# Fitting a helical minibinder to a tryptophan 2,3-dioxygenase-like protein

The site posed a familiar chemical problem: how to cover a helical surface rich in leucine, isoleucine and valine while accommodating the charged and polar groups among them. Nonpolar side chains benefit from leaving water, whereas a buried charge is costly unless it finds a partner. The target was a tryptophan 2,3-dioxygenase-like protein from Ditrysia, and the binder was a 65-residue miniprotein.

Target sequence: MPCLEEIYVSQNVLGRNSSRYASAESMGQDGSHLGNEAGMLYGEYLMLDKLLNAQRMLSAESSRPVHDEHLFIVTHQAYELWFKQILFEIDSVRSLLDVDGLDEGHTMEIVKRLNRVVLILKGSSLKNRAV

Starting binder: NFEFIKMLLSALRSLVNSSPGGDSEEKREYRSRFDEMIEDDDPGDISNDELLEIAMLAVLIKALQ

Backbone model:
Amino acid sequence: MPCLEEIYVSQNVLGRNSSRYASAESMGQDGSHLGNEAGMLYGEYLMLDKLLNAQRMLSAESSRPVHDEHLFIVTHQAYELWFKQILFEIDSVRSLLDVDGLDEGHTMEIVKRLNRVVLILKGSSLKNRAV
Amino acid sequence: NFEFIKMLLSALRSLVNSSPGGDSEEKREYRSRFDEMIEDDDPGDISNDELLEIAMLAVLIKALQ
């Protein structure tokens, strides 16, 4: 599955530090802070308790549990999150196009966000499912 | 604004023209629609909805490369 390497990276392997703070409210200061020291822990910032408990196996609620259902759920939840990010980027491009006096800065930012969508599509395998 | 719209269209055209290999049927459909929209639209006449569709087609074409 294309998501296993991303899960592996997010768990521990690339030096994820759960204690080094992340805060959504502090991200706007200059982008150099992942968070501040009085702010949130990594799991609190990402709401991991909600995210990691959002897998509901209908087969486990029935008389015929299906082990592979969990993989199906996790795989599709990952696709939905990447798709949501793509829509977020595209909506922001629409907003940039709607400004009065489109300038070079807006144009460069539009291209940057479109390139990011390309990278997401290639990295998430969404191009193979439903473009 | 015409100057920057032309720059954006040029960047989008460049994005899809770097295709290195063979095309799937899906990719060819997106290219055909992209080419049609580019030929039919003038930077002075193009709407923001048309620009967005052209941008989306370019993204889909590039992602399928």

All structures and changes in binding described here were predicted by computation, and none was observed experimentally.

At the outset, the binder's first helix lay against the target around Leu102 to Thr107. Its third helix ran from target Leu97 and Asp98, past Leu114 and Val118, to Lys127. Each trial mutated the incumbent, the best design up to that point.

## Trial 1

Mutating asparagine 1 to tyrosine and alanine 63 to glutamine put the binder far behind in the prediction. Asn1 had rested on target Gly101, while Ala63 had touched target Leu121 and made a backbone hydrogen bond to Lys127. The variant could not be placed reliably. Glutamine may have been too bulky there, but either mutation could have been responsible.

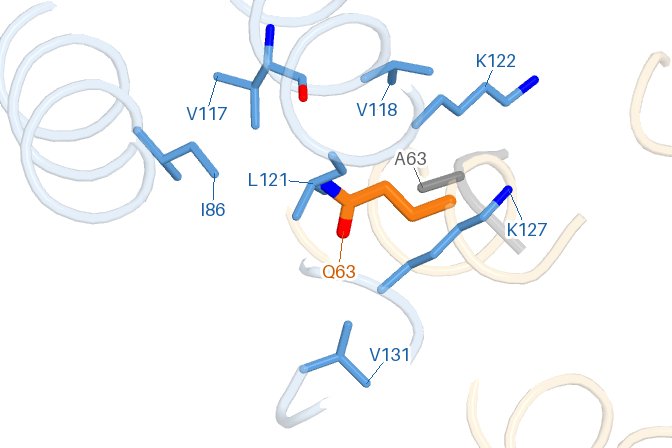
Alanine 63 to glutamine, overlaid on the earlier pose near Leu121, Lys122 and Lys127, with the old side chain gray, the new one orange and target residues blue. Each close-up shows one of several predicted models, with close polar atoms joined by dashes; the text goes by what most predictions agree on, which may be fewer bonds.

## Trial 2

With lysine 62 mutated to alanine, the design came out far ahead in the prediction and became the incumbent. Lys62 had packed against target Val118 and made a backbone hydrogen bond to Lys122; alanine kept only the packing. Plausibly a methyl group was enough for the valine, and removing a flexible, positively charged chain near a target lysine outweighed the lost bond.

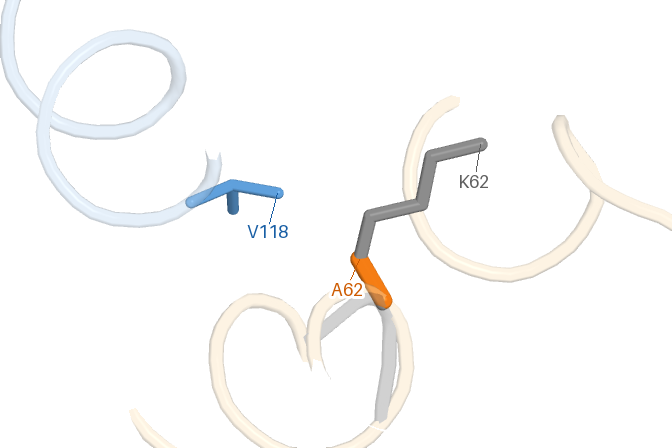
Lysine 62 to alanine beside target Val118, with the old binder overlaid on the new pose.

## Trial 3

Phenylalanine 4 to leucine, together with leucine 8 to valine, came out far behind in the prediction. Phe4 had covered target Leu102, Asp103 and Glu104, and Leu8 had met Thr107 and Ile110. No dependable pose emerged. Valine's shorter reach and weaker preference for helices may have mattered, though the two mutations were not separated.

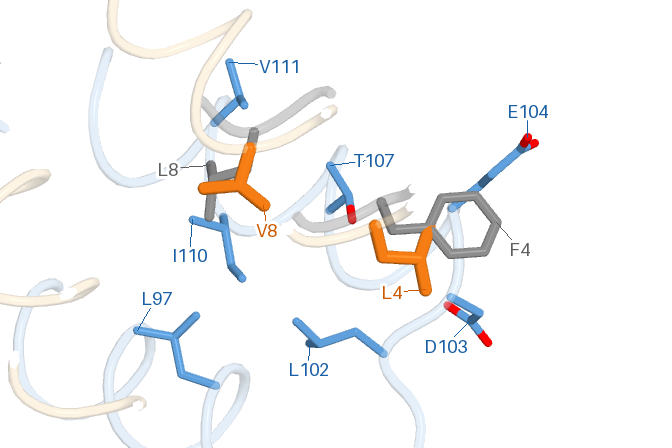
Phenylalanine 4 to leucine and leucine 8 to valine, near target Leu102, Glu104, Thr107 and Ile110.

## Trial 4

The prediction placed glutamine 65 to valine far behind the incumbent. The binder's last residue had only grazed target Lys122, yet the variant had no trustworthy placement. So marginal a contact did not explain the loss.

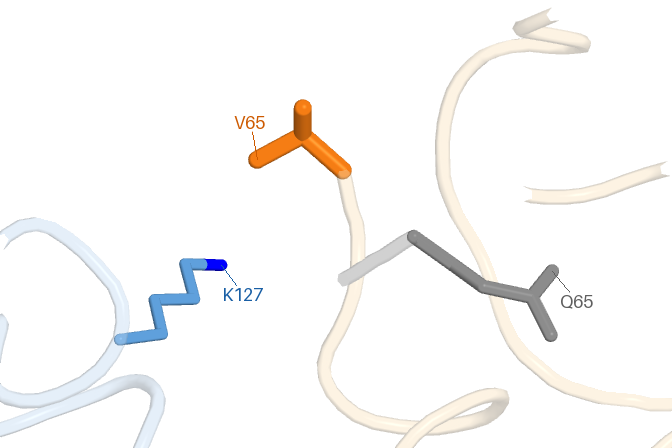
Glutamine 65 to valine near target Lys127.

## Trial 5

Leucine 15 to glycine came out behind in the prediction. Leu15 had reached from the first helix to target Val118, whereas glycine held no stable contact. Binder Glu53 and Leu57 also lost their hold on target Tyr8. Glycine both removes a nonpolar side chain and loosens a helix, which may have shifted the binder more widely.

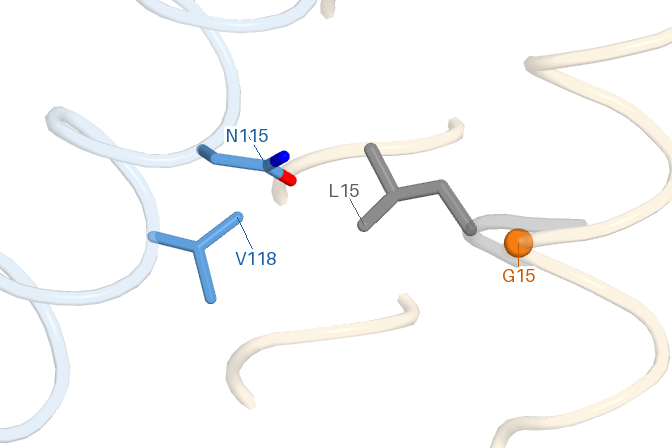
Leucine 15 to glycine beside target Asn115 and Val118.

## Trial 6

Combining serine 19 to alanine with leucine 57 to valine left the design far behind in the prediction. Loop position 19 had no lasting target contact in either form. On the third helix, valine lost the packing that Leu57 had made against target Tyr8. Binder Glu53 also let go of Tyr8, and Leu60 of target Leu4. This suggested that valine was too short, although a contribution from the loop could not be excluded.

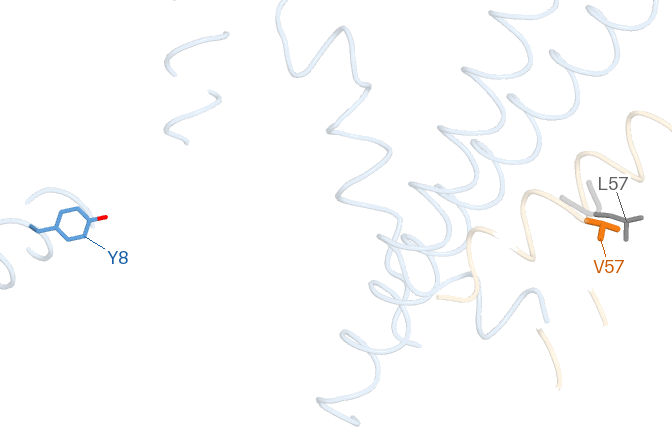
Leucine 57 to valine beside target Tyr8.

## Trial 7

Leucine 52 to phenylalanine, paired with alanine 55 to glycine, came out about level in the prediction, and the incumbent stayed. Phe52 kept leucine's contacts with target Arg94 and Leu97 and added Ile90, while Gly55 only brushed Leu114, where alanine had packed. Binder Asn48 lost its packing on Leu97 and its hydrogen bond to Asp98, and Glu53 lost its bond to target Tyr8. The larger ring may have offset these losses.

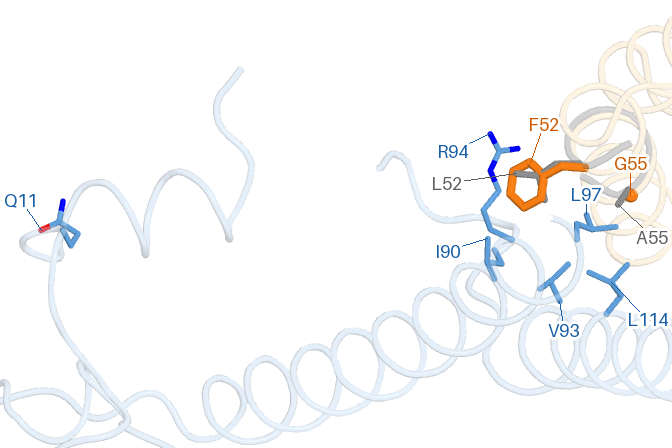
Leucine 52 to phenylalanine and alanine 55 to glycine, among target Ile90, Arg94, Leu97 and Leu114.

## Trial 8

Arginine 33 to lysine fell far behind in the prediction. Arg33, on the second helix, had lightly touched target Tyr8. Lysine preserved the charge but made no persistent contact, and binder Glu53 and Leu57 both came away from Tyr8. Perhaps arginine's broad guanidinium group had helped organize the side chains around that ring.

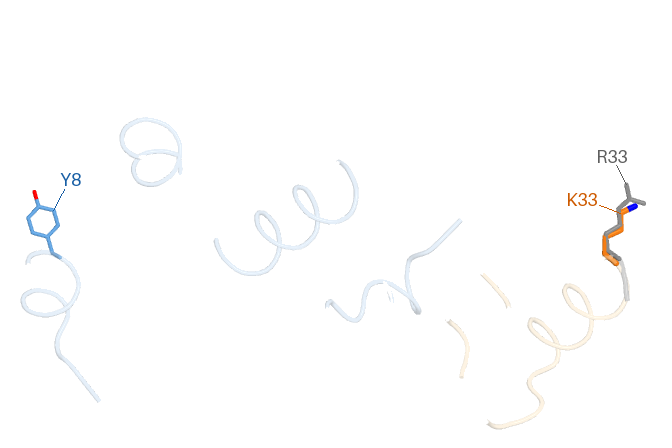
Arginine 33 to lysine near target Tyr8.

## Trial 9

A variant carrying arginine 33 to histidine and glutamate 53 to aspartate came out far behind in the prediction. Glu53 had packed against target Tyr8 and hydrogen-bonded to it, with Arg33 at the fringe. Both replacements were shorter and may have failed to reach, but the pose was too uncertain to tell.

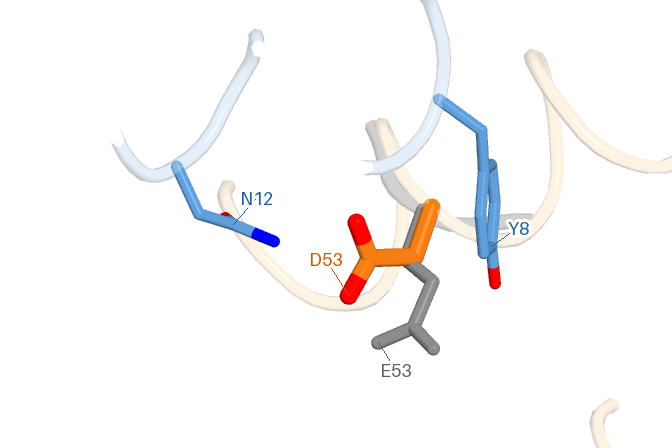
Glutamate 53 to aspartate near target Tyr8 and Asn12.

## Trial 10

Mutating leucine 8 to aspartate sent the binder far behind in the prediction. Leucine had lain against target Thr107 and Ile110, and the variant found no reliable pose. The likely cost was putting a short carboxylate, which needs water or polar partners, where a hydrocarbon had packed.

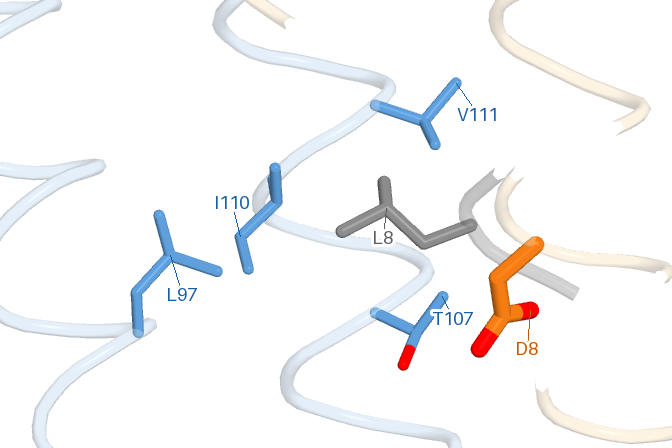
Leucine 8 to aspartate, overlaid on the earlier pose near target Thr107 and Ile110.

## Trial 11

Phenylalanine 4 to histidine with leucine 12 to glutamate also finished far behind in the prediction. Phe4 had rested on target Leu102 through Glu104, and Leu12 had just reached Leu114; the new contacts could not be established. Making both positions more polar may have disturbed the interface or the binder's own core.

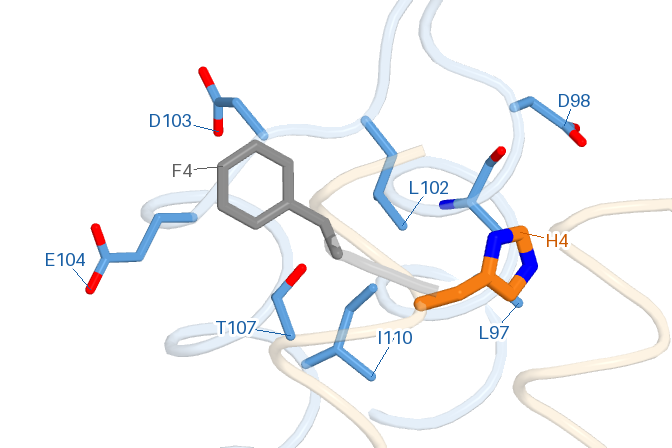
Phenylalanine 4 to histidine, overlaid on the earlier pose near target Leu102, Asp103 and Glu104.

## Trial 12

Phenylalanine 4 to alanine and arginine 28 to lysine together came out ahead in the prediction, and both joined Ala62 in the new incumbent. Ala4 kept target Leu102 and Asp103, gave up Glu104 and gained a backbone hydrogen bond to Thr107. Binder Met7 picked up packing against target Glu104 and Met108. Position 28, on the second helix, had no consistent target contact before or after. The smaller residue at 4 may have let the first helix settle closer, though its effect was not isolated.

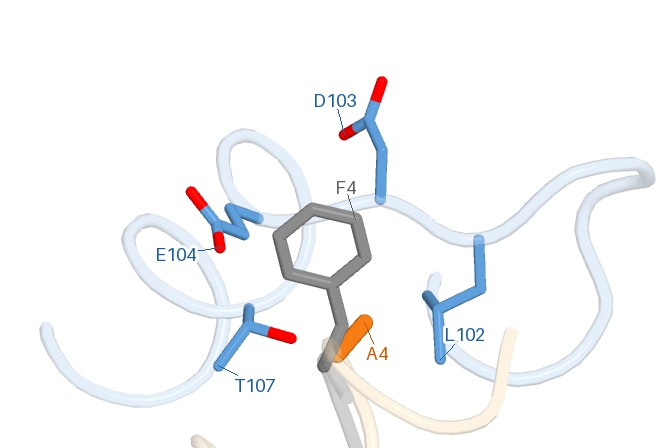
Phenylalanine 4 to alanine beside target Leu102, Asp103, Glu104 and Thr107.

## Trial 13

Against this incumbent, alanine 4 to tryptophan plus alanine 63 to arginine came out far behind in the prediction. Each alanine had combined packing with a backbone hydrogen bond, to target Thr107 and Lys127 respectively. The variant's position was unresolved. Either large side chain could have obstructed a close approach, and arginine may also have been repelled by the nearby target lysines.

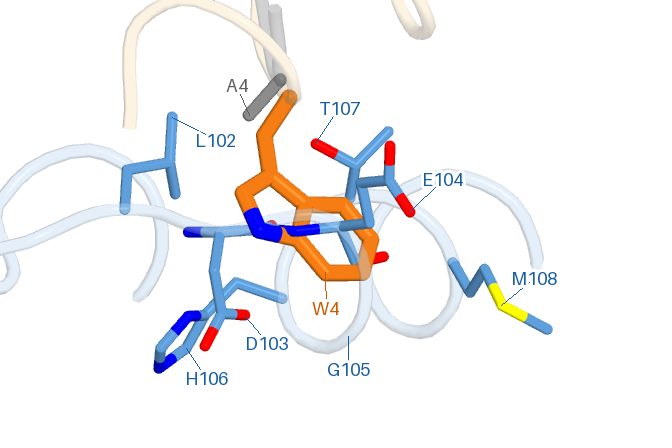
Alanine 4 to tryptophan, overlaid on the earlier pose near target Leu102 through Met108.

## Trial 14

Methionine 7 to tyrosine ended up behind in the prediction. Tyrosine retained the contacts with target Thr107 and Met108 but lost Glu104. Methionine's flexible chain probably followed this surface better than a rigid ring could.

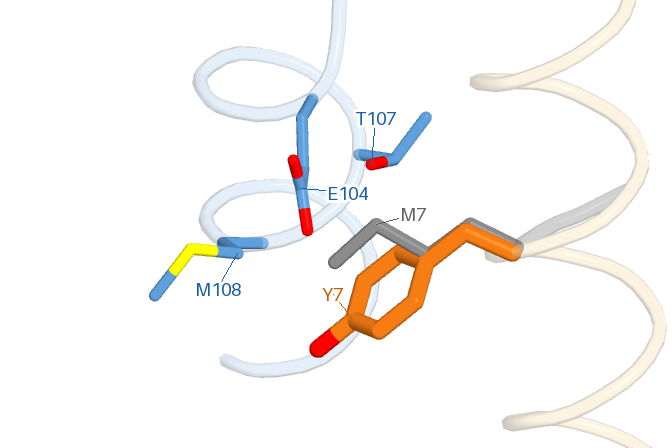
Methionine 7 to tyrosine beside target Glu104, Thr107 and Met108.

## Trial 15

In the prediction, tyrosine 30 to arginine came out far behind. Tyr30 had only skimmed target Leu4 and Glu5, and no convincing pose remained. Those light contacts hardly accounted for the result; the ring may instead have supported the second helix within the binder's fold.

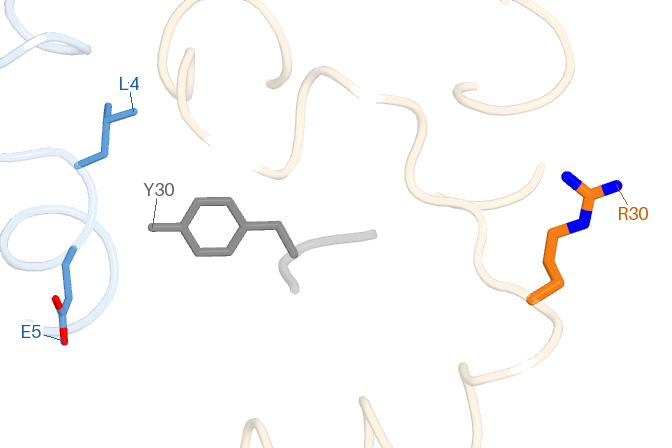
Tyrosine 30 to arginine, overlaid on the earlier pose near target Leu4 and Glu5.

## Trial 16

Leucine 60 to proline landed far behind in the prediction. Leu60 had packed against target Leu4 and Tyr8, and the variant could not be positioned with confidence. Proline lacks the amide hydrogen needed for helical bonding, so it probably distorted the third helix as well as removing that packing.

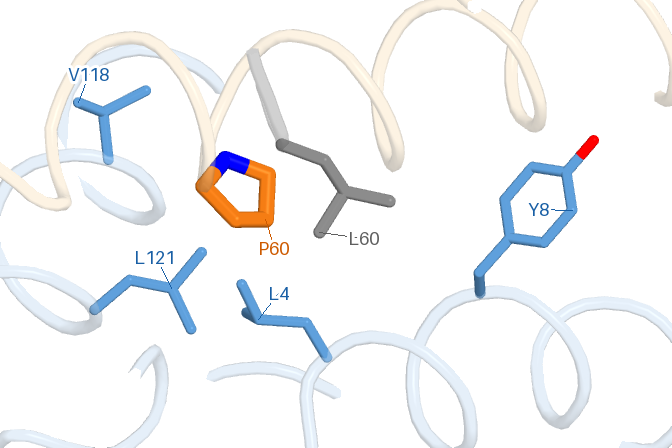
Leucine 60 to proline, overlaid on the earlier pose near target Leu4, Tyr8, Val118 and Leu121.

## What the target asked of a binder

The best design came from trial 12 and stood far ahead of the start in the prediction. It carried phenylalanine 4 to alanine, arginine 28 to lysine and lysine 62 to alanine.

Final binder: NFEAIKMLLSALRSLVNSSPGGDSEEKKEYRSRFDEMIEDDDPGDISNDELLEIAMLAVLIAALQ

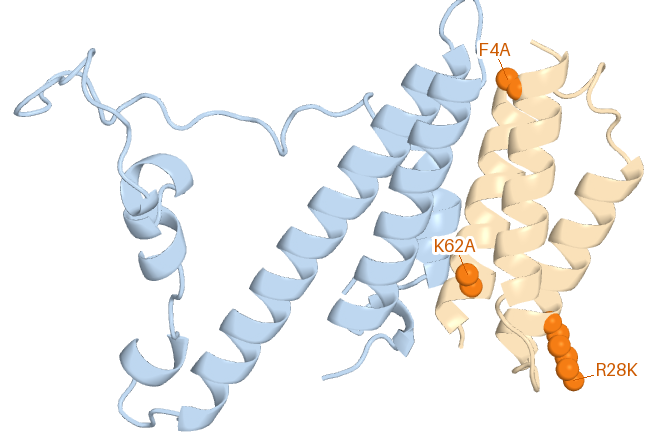
The whole final complex, with the target pale blue, the binder pale orange and the mutated side chains Ala4, Lys28 and Ala62 as orange spheres.

The final interface was confidently modelled, and the binder's third helix carried most of it through nonpolar side chains. Leu51 and Leu52 covered target Leu97, Met56 met Ile90, and Ala55 and Val59 met Leu114. Binder Asn48 added hydrogen bonds to Asp98 and the Leu97 backbone. Around target Tyr8, the predictions favored keeping the long side chains of binder Glu53, Leu57 and Leu60, with Arg33 nearby. Lost packing on that ring repeatedly accompanied setbacks, whereas one variant lost the hydrogen bond to it and stayed level.

Along the first helix, the predictions favored flexible methionine at 7 and leucine at 8 and 15. Toward the ends of the interface they favored alanine, most clearly at 62 and, on the evidence of paired mutations only, at 4 and 63. They argued against aspartate at 8, glycine at 15, proline at 60 and lysine at 62 beside target Lys122. They also favored keeping binder Tyr30, Arg33 and Gln65, where single mutations carried large predicted costs despite little contact with the target.